# Exploring substitutions in a minibinder for S100-G

The target is protein S100-G from Anura.

Target sequence: MAANLEQQIIQLIGTFKKYAGKDGDSSSLNQAELTEMAMKEFPSLCKNEKKDEILKGVFGKMDMDGDKKVTFDEFAMFFCFITIALEGNLNK

Starting binder: SKRLRRKLKSLKESKRRVEREIEEAERRGGGSKAELKILNMMLAALEFLIVIIEAMIEEEEDDD

Modelled complex:
């Protein structure tokens, strides 16, 4: 058994801060930091030759104000929708 | 696997629905800023997952 829900939530927050904290703003990810996190935390993505194109699009949609950063709140919302989409497919 | 293919099909259908909802919101004059933010976040999540699931399916099937 991997981790309980409390640990999973703490690990999610910790993962975000690990990549966001590199350049002094631990509350947000820039595009390079988001790309690094995606490649390290989603191994299947690293094998897709289109990963850079997709991540650029994903970052652009998350950064709706164009300020070139993704806050933790935006990341958490993104992760929530990933979870909902995966759960819905598992039930069908 | 069969489950991954079903996931992929369902994700693509969800993506089309979200795209239609965005078009409808734009037709209504852009909808609320919060509505469009939520819809675009859903679209980003769906596009991300589709790429991951496609890669996982190709790894299982590709033995050229």
């Amino acid at each position: 058994m991997a981790a309980n829900l409390e640990q999973q939530i703490i690990q999610l927050i910790g993962t975000f801060k690990k990549y966001a904290g590199k350049d002094g703003d631990s509350s947000s990810l820039n595009q390079a930091e988001l790309t690094e996190m995606a490649m390290k935390e989603f191994p299947s993505l690293c094998k897709n030759e289109k990963k850079d194109e997709i991540l650029k699009g994903v970052f652009g949609k998350m950064d709706m104000d164009g300020d070139k950063k993704v806050t933790f709140d935006e990341f958490a919302m993104f992760f929530c929708f990933i979870t909902i989409a995966l759960e819905g497919n598992l039930n069908k | 696997s069969k489950r991954l293919r079903r996931k992929l099909k369902s994700l693509k259908e969800s993506k089309r629905r979200v795209e239609r909802e965005i078009e409808e919101a734009e037709r209504r004059g852009g909808g609320s800023k919060a509505e469009l933010k939520i819809l675009n976040m859903m679209l980003a999540a769906l596009e991300f997952l589709i790429v991951i699931i496609e890669a996982m399916i190709e790894e299982e099937e590709d033995d050229d």

Every structure and binding outcome here comes from prediction, with nothing measured in the laboratory.

## Variant 1

What does R6Q/A44D/L49F do to the starting binder?

Result: It is predicted to be very harmful, so the starting binder remains the parent sequence. Binder A44, on helix 2, sits against target V58, K61 and F78, while binder L49 meets target I82, A85 and L86. Binder R6, on helix 1, has no steady partner. The variant cannot be placed reliably on the target. Burying a charged aspartate is a plausible cause, though the larger phenylalanine may contribute.

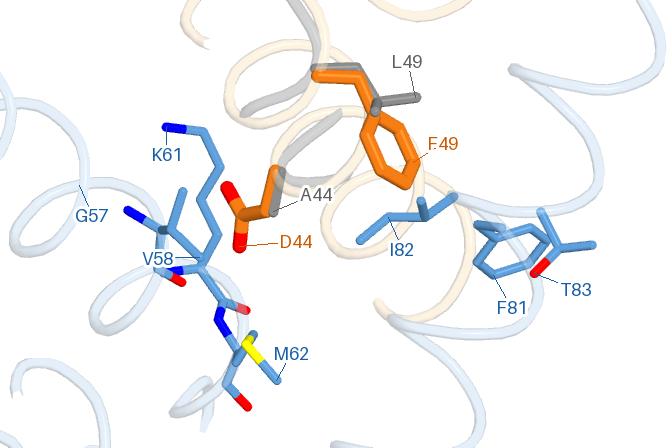
L49F and A44D are overlaid on the parent's pose near target V58, K61 and I82, with old side chains gray, new ones orange and target residues blue. Throughout, dashed lines are the polar contacts of just the one model drawn; the discussion ignores those that don't recur across predictions.

## Variant 2

How does S10L/M41K/E59Y fare?

Result: Affinity is expected to fall sharply, and no dependable bound arrangement emerges. Binder M41 lies among target M62, E74, M77, F78 and F81, a mostly hydrophobic pocket that probably suits lysine's charge poorly. The other substitutions remove side chains that hydrogen-bond to target N89 and form a salt bridge with target K47.

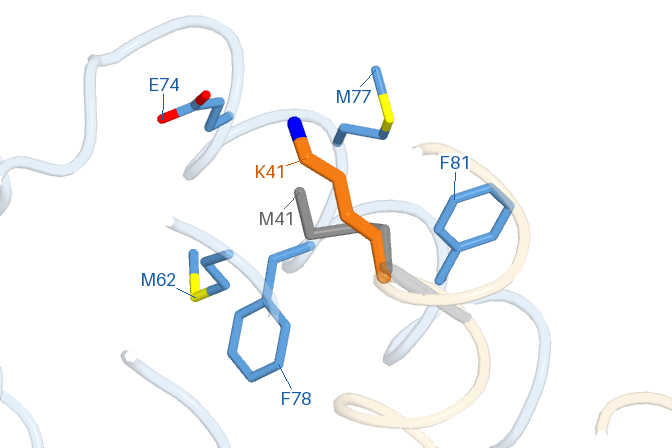
M41K is overlaid on the parent's pose among target M62, E74, M77, F78 and F81.

## Variant 3

What happens with V51L/A55S, farther along helix 2?

Result: The pair is predicted to boost binding and enters the parent sequence. Binder V51 touched target N48 and I54, and the longer leucine also reaches target L45, K51 and L55. Binder A55 made only glancing contact, whereas serine rests against target S44 and L45 and hydrogen-bonds to target N48. Binder E59 gains a hydrogen bond to target S44, although binder K37 loses its salt bridge to target E74. Both fuller packing and the new polar contacts could contribute.

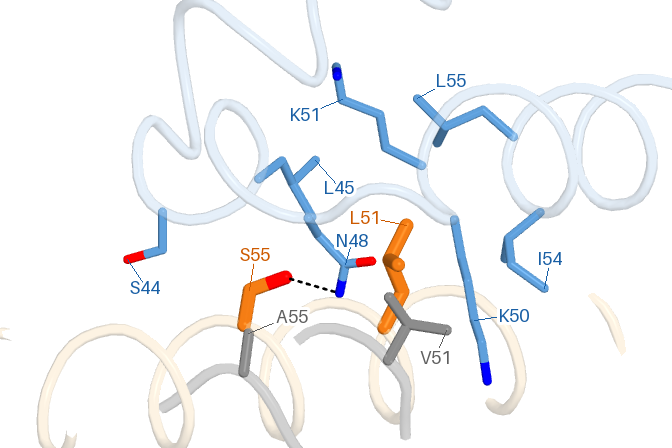
V51L and A55S appear with target S44, L45, N48, I54 and L55.

## Variant 4

How does A44T/A45Y/E58L compare with this parent sequence?

Result: It is predicted to diminish binding greatly, with no reliable placement on the target. Binder A45 fits against target F78, F81 and I82, where a tyrosine ring probably lacks room. Threonine also adds a branch at the neighboring contact position, while binder E58 had only grazed target N48.

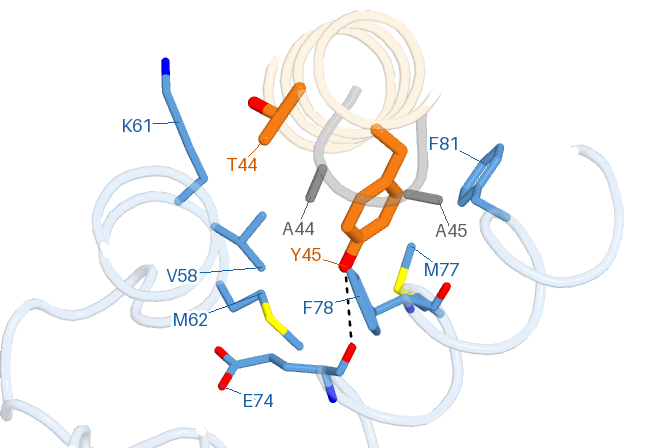
A45Y and A44T are shown near target V58, K61, F78 and F81.

## Variant 5

What is the effect of S10W/A45W/E59S?

Result: A large loss of affinity is expected, and the bound arrangement is again uncertain. Tryptophan in place of binder A45 seems too bulky to fit against target F78, F81 and I82. The parent's hydrogen bonds from binder S10 to target N89 and from binder E59 to target S44 are also at stake.

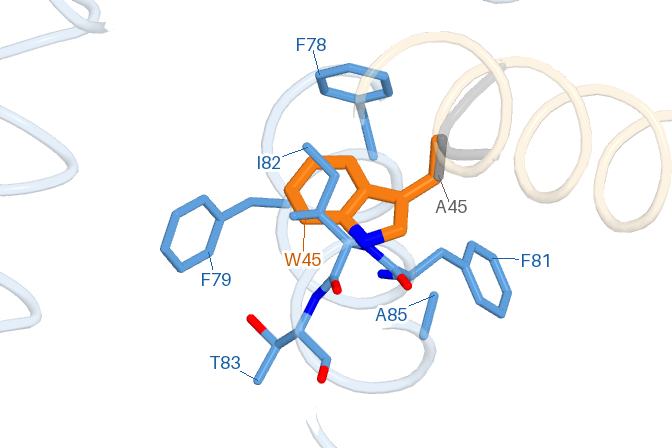
A45W is superimposed on the parent's pose beside target F78, F81 and I82.

## Variant 6

Does L11A/M41F/L43M alter binding?

Result: It is predicted to be very harmful. Binder F41 keeps all of methionine's partners and adds target M64, binder M43 still meets target K61, and position 11 remains marginal. Binder L49 loses target I82. These contacts hardly explain so large a drop, but a rigid ring may fit the pocket less well than flexible methionine.

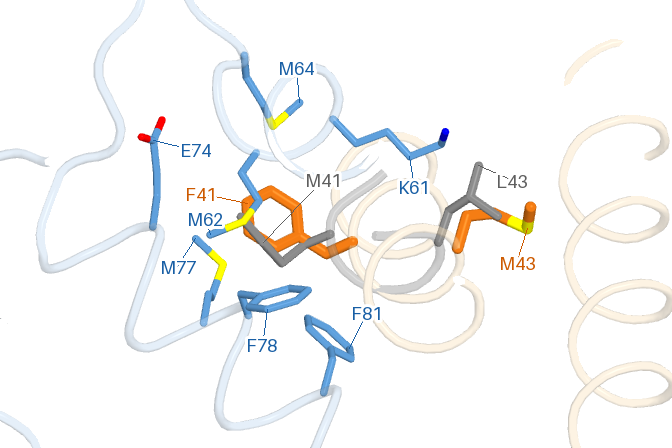
M41F and L43M are drawn with target K61, M62, M64, F78 and F81.

## Variant 7

What follows from M42W/L46M/E59Y?

Result: The variant is expected to reduce affinity. Binder W42 touches target F81 as methionine did, and position 46 still only brushes target A85. Binder Y59 lies against target K47 but gives up glutamate's hydrogen bond to target S44, which may account for some of the loss.

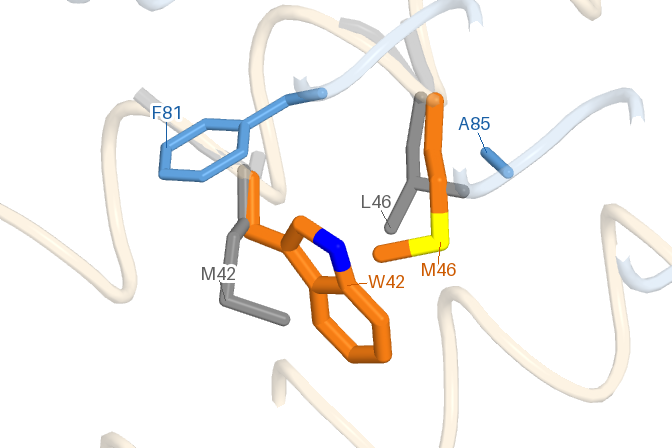
M42W and L46M are shown beside target F81 and A85.

## Variant 8

How does the binder respond to K7I/S10G/I52L?

Result: These substitutions are predicted to be helpful, and all join the parent sequence. On helix 1, binder K7 had no steady partner, whereas isoleucine rests on target N89. Glycine gives up the hydrogen bond from binder S10 to that same residue. Binder L52 keeps isoleucine's partners, target F42 and L45. The gain may reflect the new helix 1 contact or leucine's shape, but the variant does not separate them.

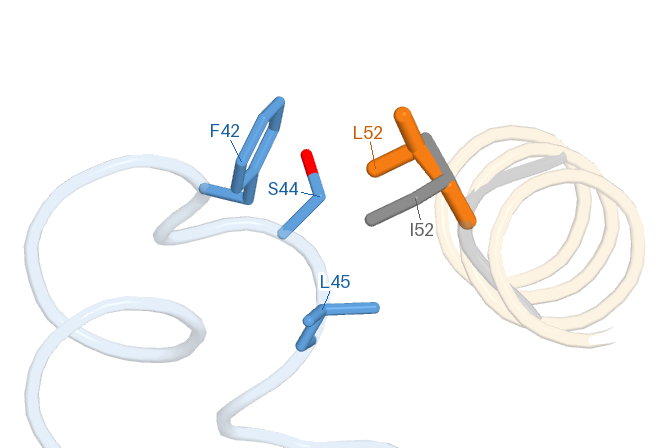
I52L appears with target F42, S44 and L45.

## Variant 9

What does M41G/M56L do?

Result: It is predicted to diminish binding. Without a side chain, binder G41 only grazes target F81 and vacates the pocket that methionine filled. Binder L56 makes firmer contact with target S44 than M56 did, but this apparently cannot offset the lost packing. Glycine may also loosen the helix.

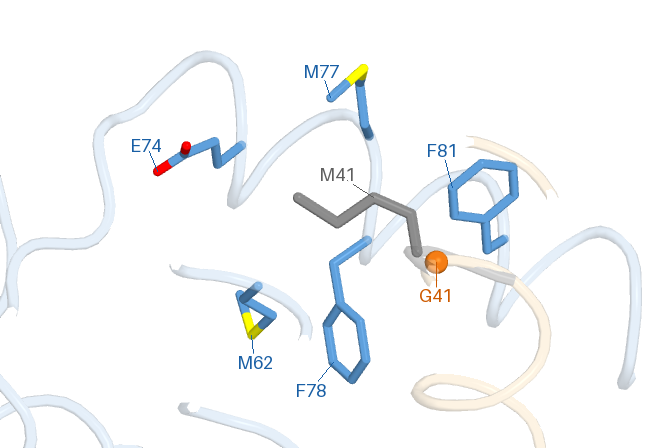
M41G is shown among target M62, E74, M77, F78 and F81.

## Variant 10

How does A44I/E47W/M56L perform?

Result: Affinity is expected to drop steeply. Binder I44 keeps alanine's partners, but nearby binder M41 loses target M62 and E74, suggesting that added bulk shifts the helix. Binder W47 trades glutamate's salt bridge with target K61 for contact with target I54 and G57. Binder L56 again meets target S44.

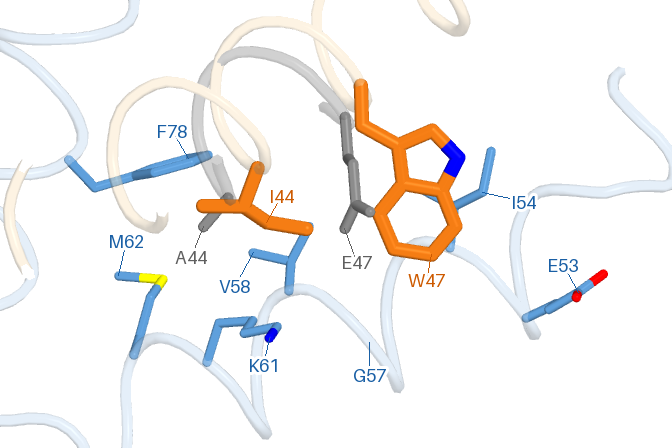
A44I and E47W are drawn near target I54, G57, V58, K61 and F78.

## Variant 11

What comes of N40Y/M42R/E47D?

Result: The combination is expected to enhance affinity and becomes the parent sequence. The contacts do not show why. Binder Y40 only brushes target K61, as asparagine did, and binder R42 takes over methionine's contact with target F81. The shorter binder D47 preserves the salt bridge to target K61. Arginine can interact favorably with an aromatic ring, but that is only a possibility here.

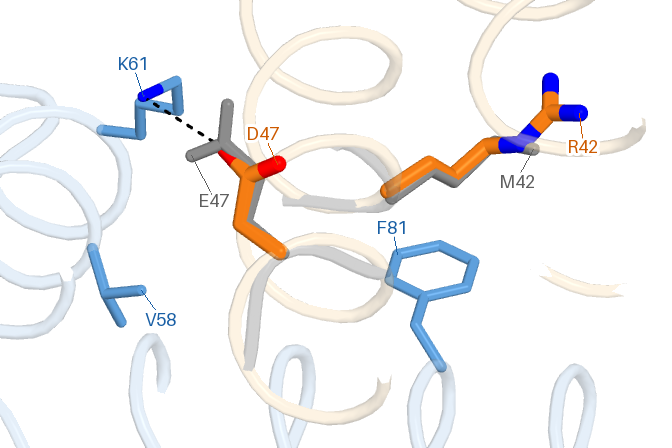
E47D and M42R appear with target V58, K61 and F81.

## Variant 12

Where does R3Y/R42I/D47P leave the design?

Result: It is predicted to be severely harmful. Binder P47 loses the salt bridge to target K61 and, lacking a backbone NH, probably distorts helix 2. Consistent with this, binder M41 loses target M62 and E74, and binder L43 loses target K61. Binder I42 still touches target F81, and a new hydrogen bond from binder Y3 to the backbone of target L90 does not rescue the variant.

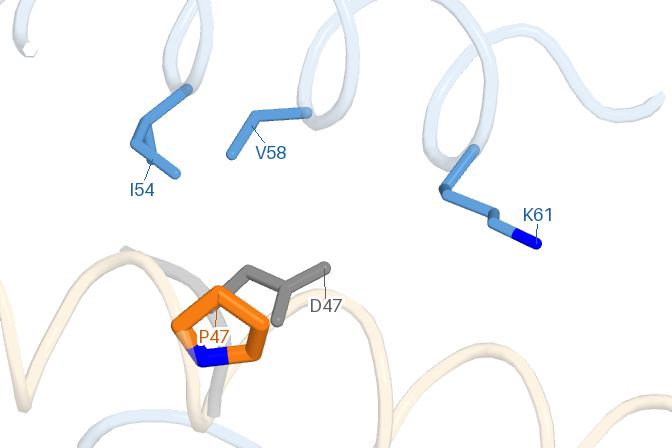
D47P is shown near target I54, V58 and K61.

## Variant 13

What difference does K37I/I38V/L51A make?

Result: Binding is predicted to diminish. Binder A51 retains target I54 and forms a backbone hydrogen bond to target N48, but no longer reaches target L45, K51 or L55. Together with variant 3, this suggests that leucine's reach matters. However, K37I also removes a salt bridge to target D65. Binder V38 keeps the contact with target F81.

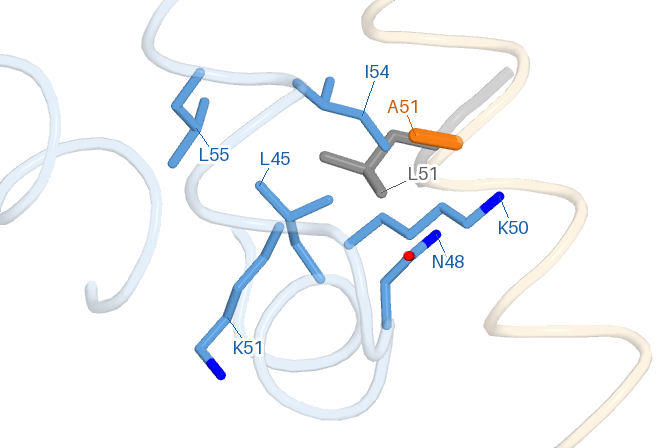
L51A is drawn among target L45, N48, K51, I54 and L55.

## Variant 14

How does L11F/L46I, with one substitution on each helix, fare?

Result: The pair is expected to reduce affinity. Binder F11 adds target N89 to leucine's contact with target A85. Meanwhile, binder position 46 loses its faint touch on target A85, and binder L49 also parts from that residue. Either the new ring or the branched isoleucine could be disturbing this patch.

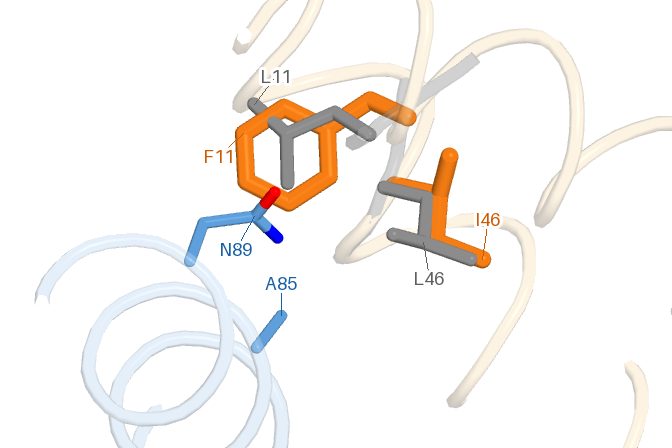
L11F and L46I appear beside target A85 and N89.

## Variant 15

What about L11F/S14D?

Result: It is predicted to be harmless but no real gain, so the parent sequence stays. Binder F11 contacts target A85, L86 and N89, and binder D14 hydrogen-bonds to target N89, which serine only grazed. Losses elsewhere may cancel these additions, as binder I7, A44 and L49 part from target N89, V58 and A85, respectively. Comparison with variant 14 suggests that S14D is a better companion for L11F than L46I is.

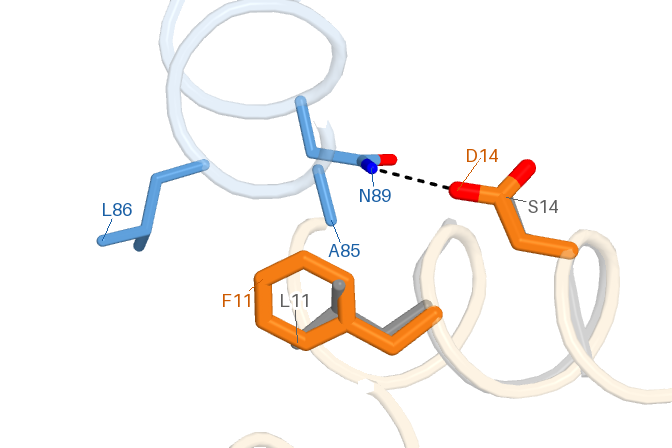
L11F and S14D are shown with target A85, L86 and N89.

## Variant 16

What effect does I7V/A44L/M56A have?

Result: It is predicted to diminish binding greatly. Binder L44 still meets target V58, K61 and F78, but binder L43 and D47 both lose target K61, breaking the salt bridge. As in variant 10, a larger residue at position 44 seems to displace its neighbors. Binder V7 retains target N89, while M56A removes only a slight contact with target S44.

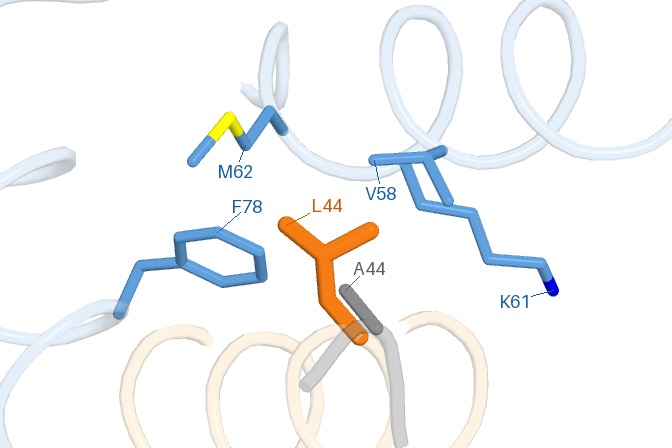
A44L is drawn against target V58, K61, M62 and F78.

## Variant 17

How does A45M/L49F/S55G compare with the parent sequence?

Result: A major reduction in affinity is expected, and no trustworthy complex emerges. Even flexible methionine may be too large for the space binder A45 occupies against target F78, F81 and I82. Phenylalanine adds bulk where binder L49 met target I82, A85 and L86, and glycine removes the serine that hydrogen-bonded to target N48, so the cause may be shared.

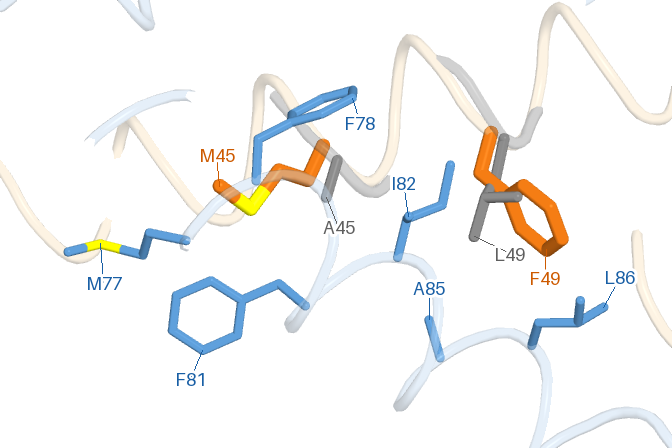
A45M and L49F appear near target F78, F81, I82, A85 and L86.

## Variant 18

What happens with S14D/L36M?

Result: The pair is predicted to boost binding and is carried into the parent sequence. Binder D14 again turns a faint contact with target N89 into a hydrogen bond, now without the losses seen alongside L11F. Binder M36 just reaches target M64, whereas leucine had no steady partner. The hydrogen bond is the more evident explanation, though neither substitution is tested alone.

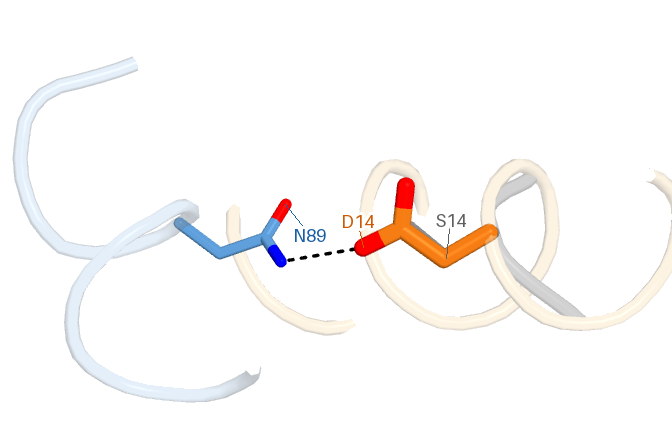
S14D is shown beside target N89.

## Variant 19

What does I7R/K33L/L52I bring?

Result: It is predicted to be harmful and is not kept. Binder R7 retains target N89 and adds a hydrogen bond to the backbone of target L90, but K33L removes a salt bridge to target D65. Binder I52 keeps target F42 and L45, while binder F48 exchanges target L45 for target A38. The lost charge pair or the altered packing may outweigh the new bond.

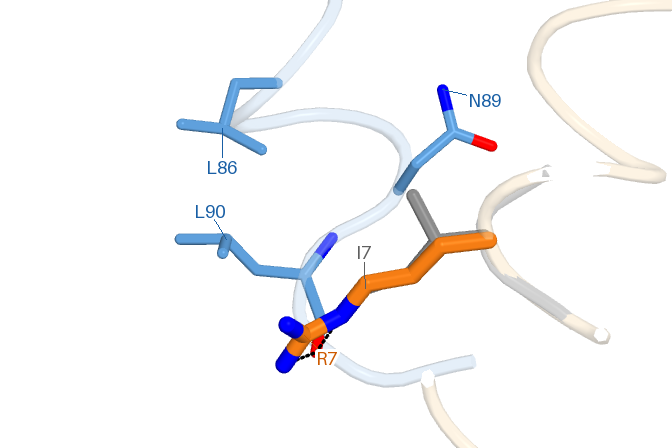
I7R is drawn with target L86, N89 and L90.

## Which design comes out best?

Variant 18 is the best overall and is predicted to bind far better than the starting binder. It carries K7I/S10G/S14D/L36M/N40Y/M42R/E47D/V51L/I52L/A55S.

Final sequence: SKRLRRILKGLKEDKRRVEREIEEAERRGGGSKAEMKILYMRLAALDFLILLIESMIEEEEDDD

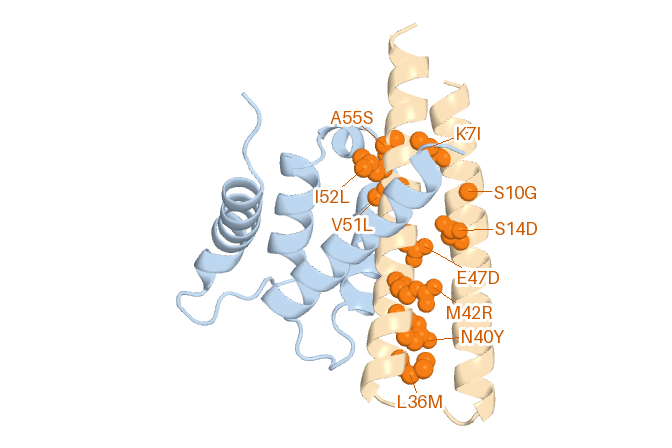
The whole final complex shows the target in pale blue and the binder in pale orange, with side chains that differ from the start as orange spheres.

## What does this target want from a binder?

The predictions favor a hydrophobic face on helix 2 with large and small side chains in particular places. Binder M41 fills the pocket around target M62, M77, F78 and F81, and alanines at binder positions 44 and 45 appear to let the helix sit close. Binder F48, never substituted, spans target F42, L45, L55, F78 and I82. Leucines at binder positions 49, 51 and 52 extend this surface.

Around that core, the favored designs pair binder D47 with target K61, and binder K33 and K37 with target D65 and E74. Binder S55 and E59 hydrogen-bond to target N48 and S44, respectively. Helix 1 meets target N89 through hydrophobic I7 and L11 and hydrogen-bonding D14.

Because substitutions always come in groups, preferences at single positions remain inferences. The predictions argue most consistently against enlarging binder A44 or A45 and against replacing binder M41 with lysine, phenylalanine or glycine. They also disfavor proline within helix 2, shortening binder L51, and giving up the salt bridges to target K61 and D65. Extra contacts from a bulkier side chain are not enough to improve predicted binding, especially when neighboring residues lose theirs.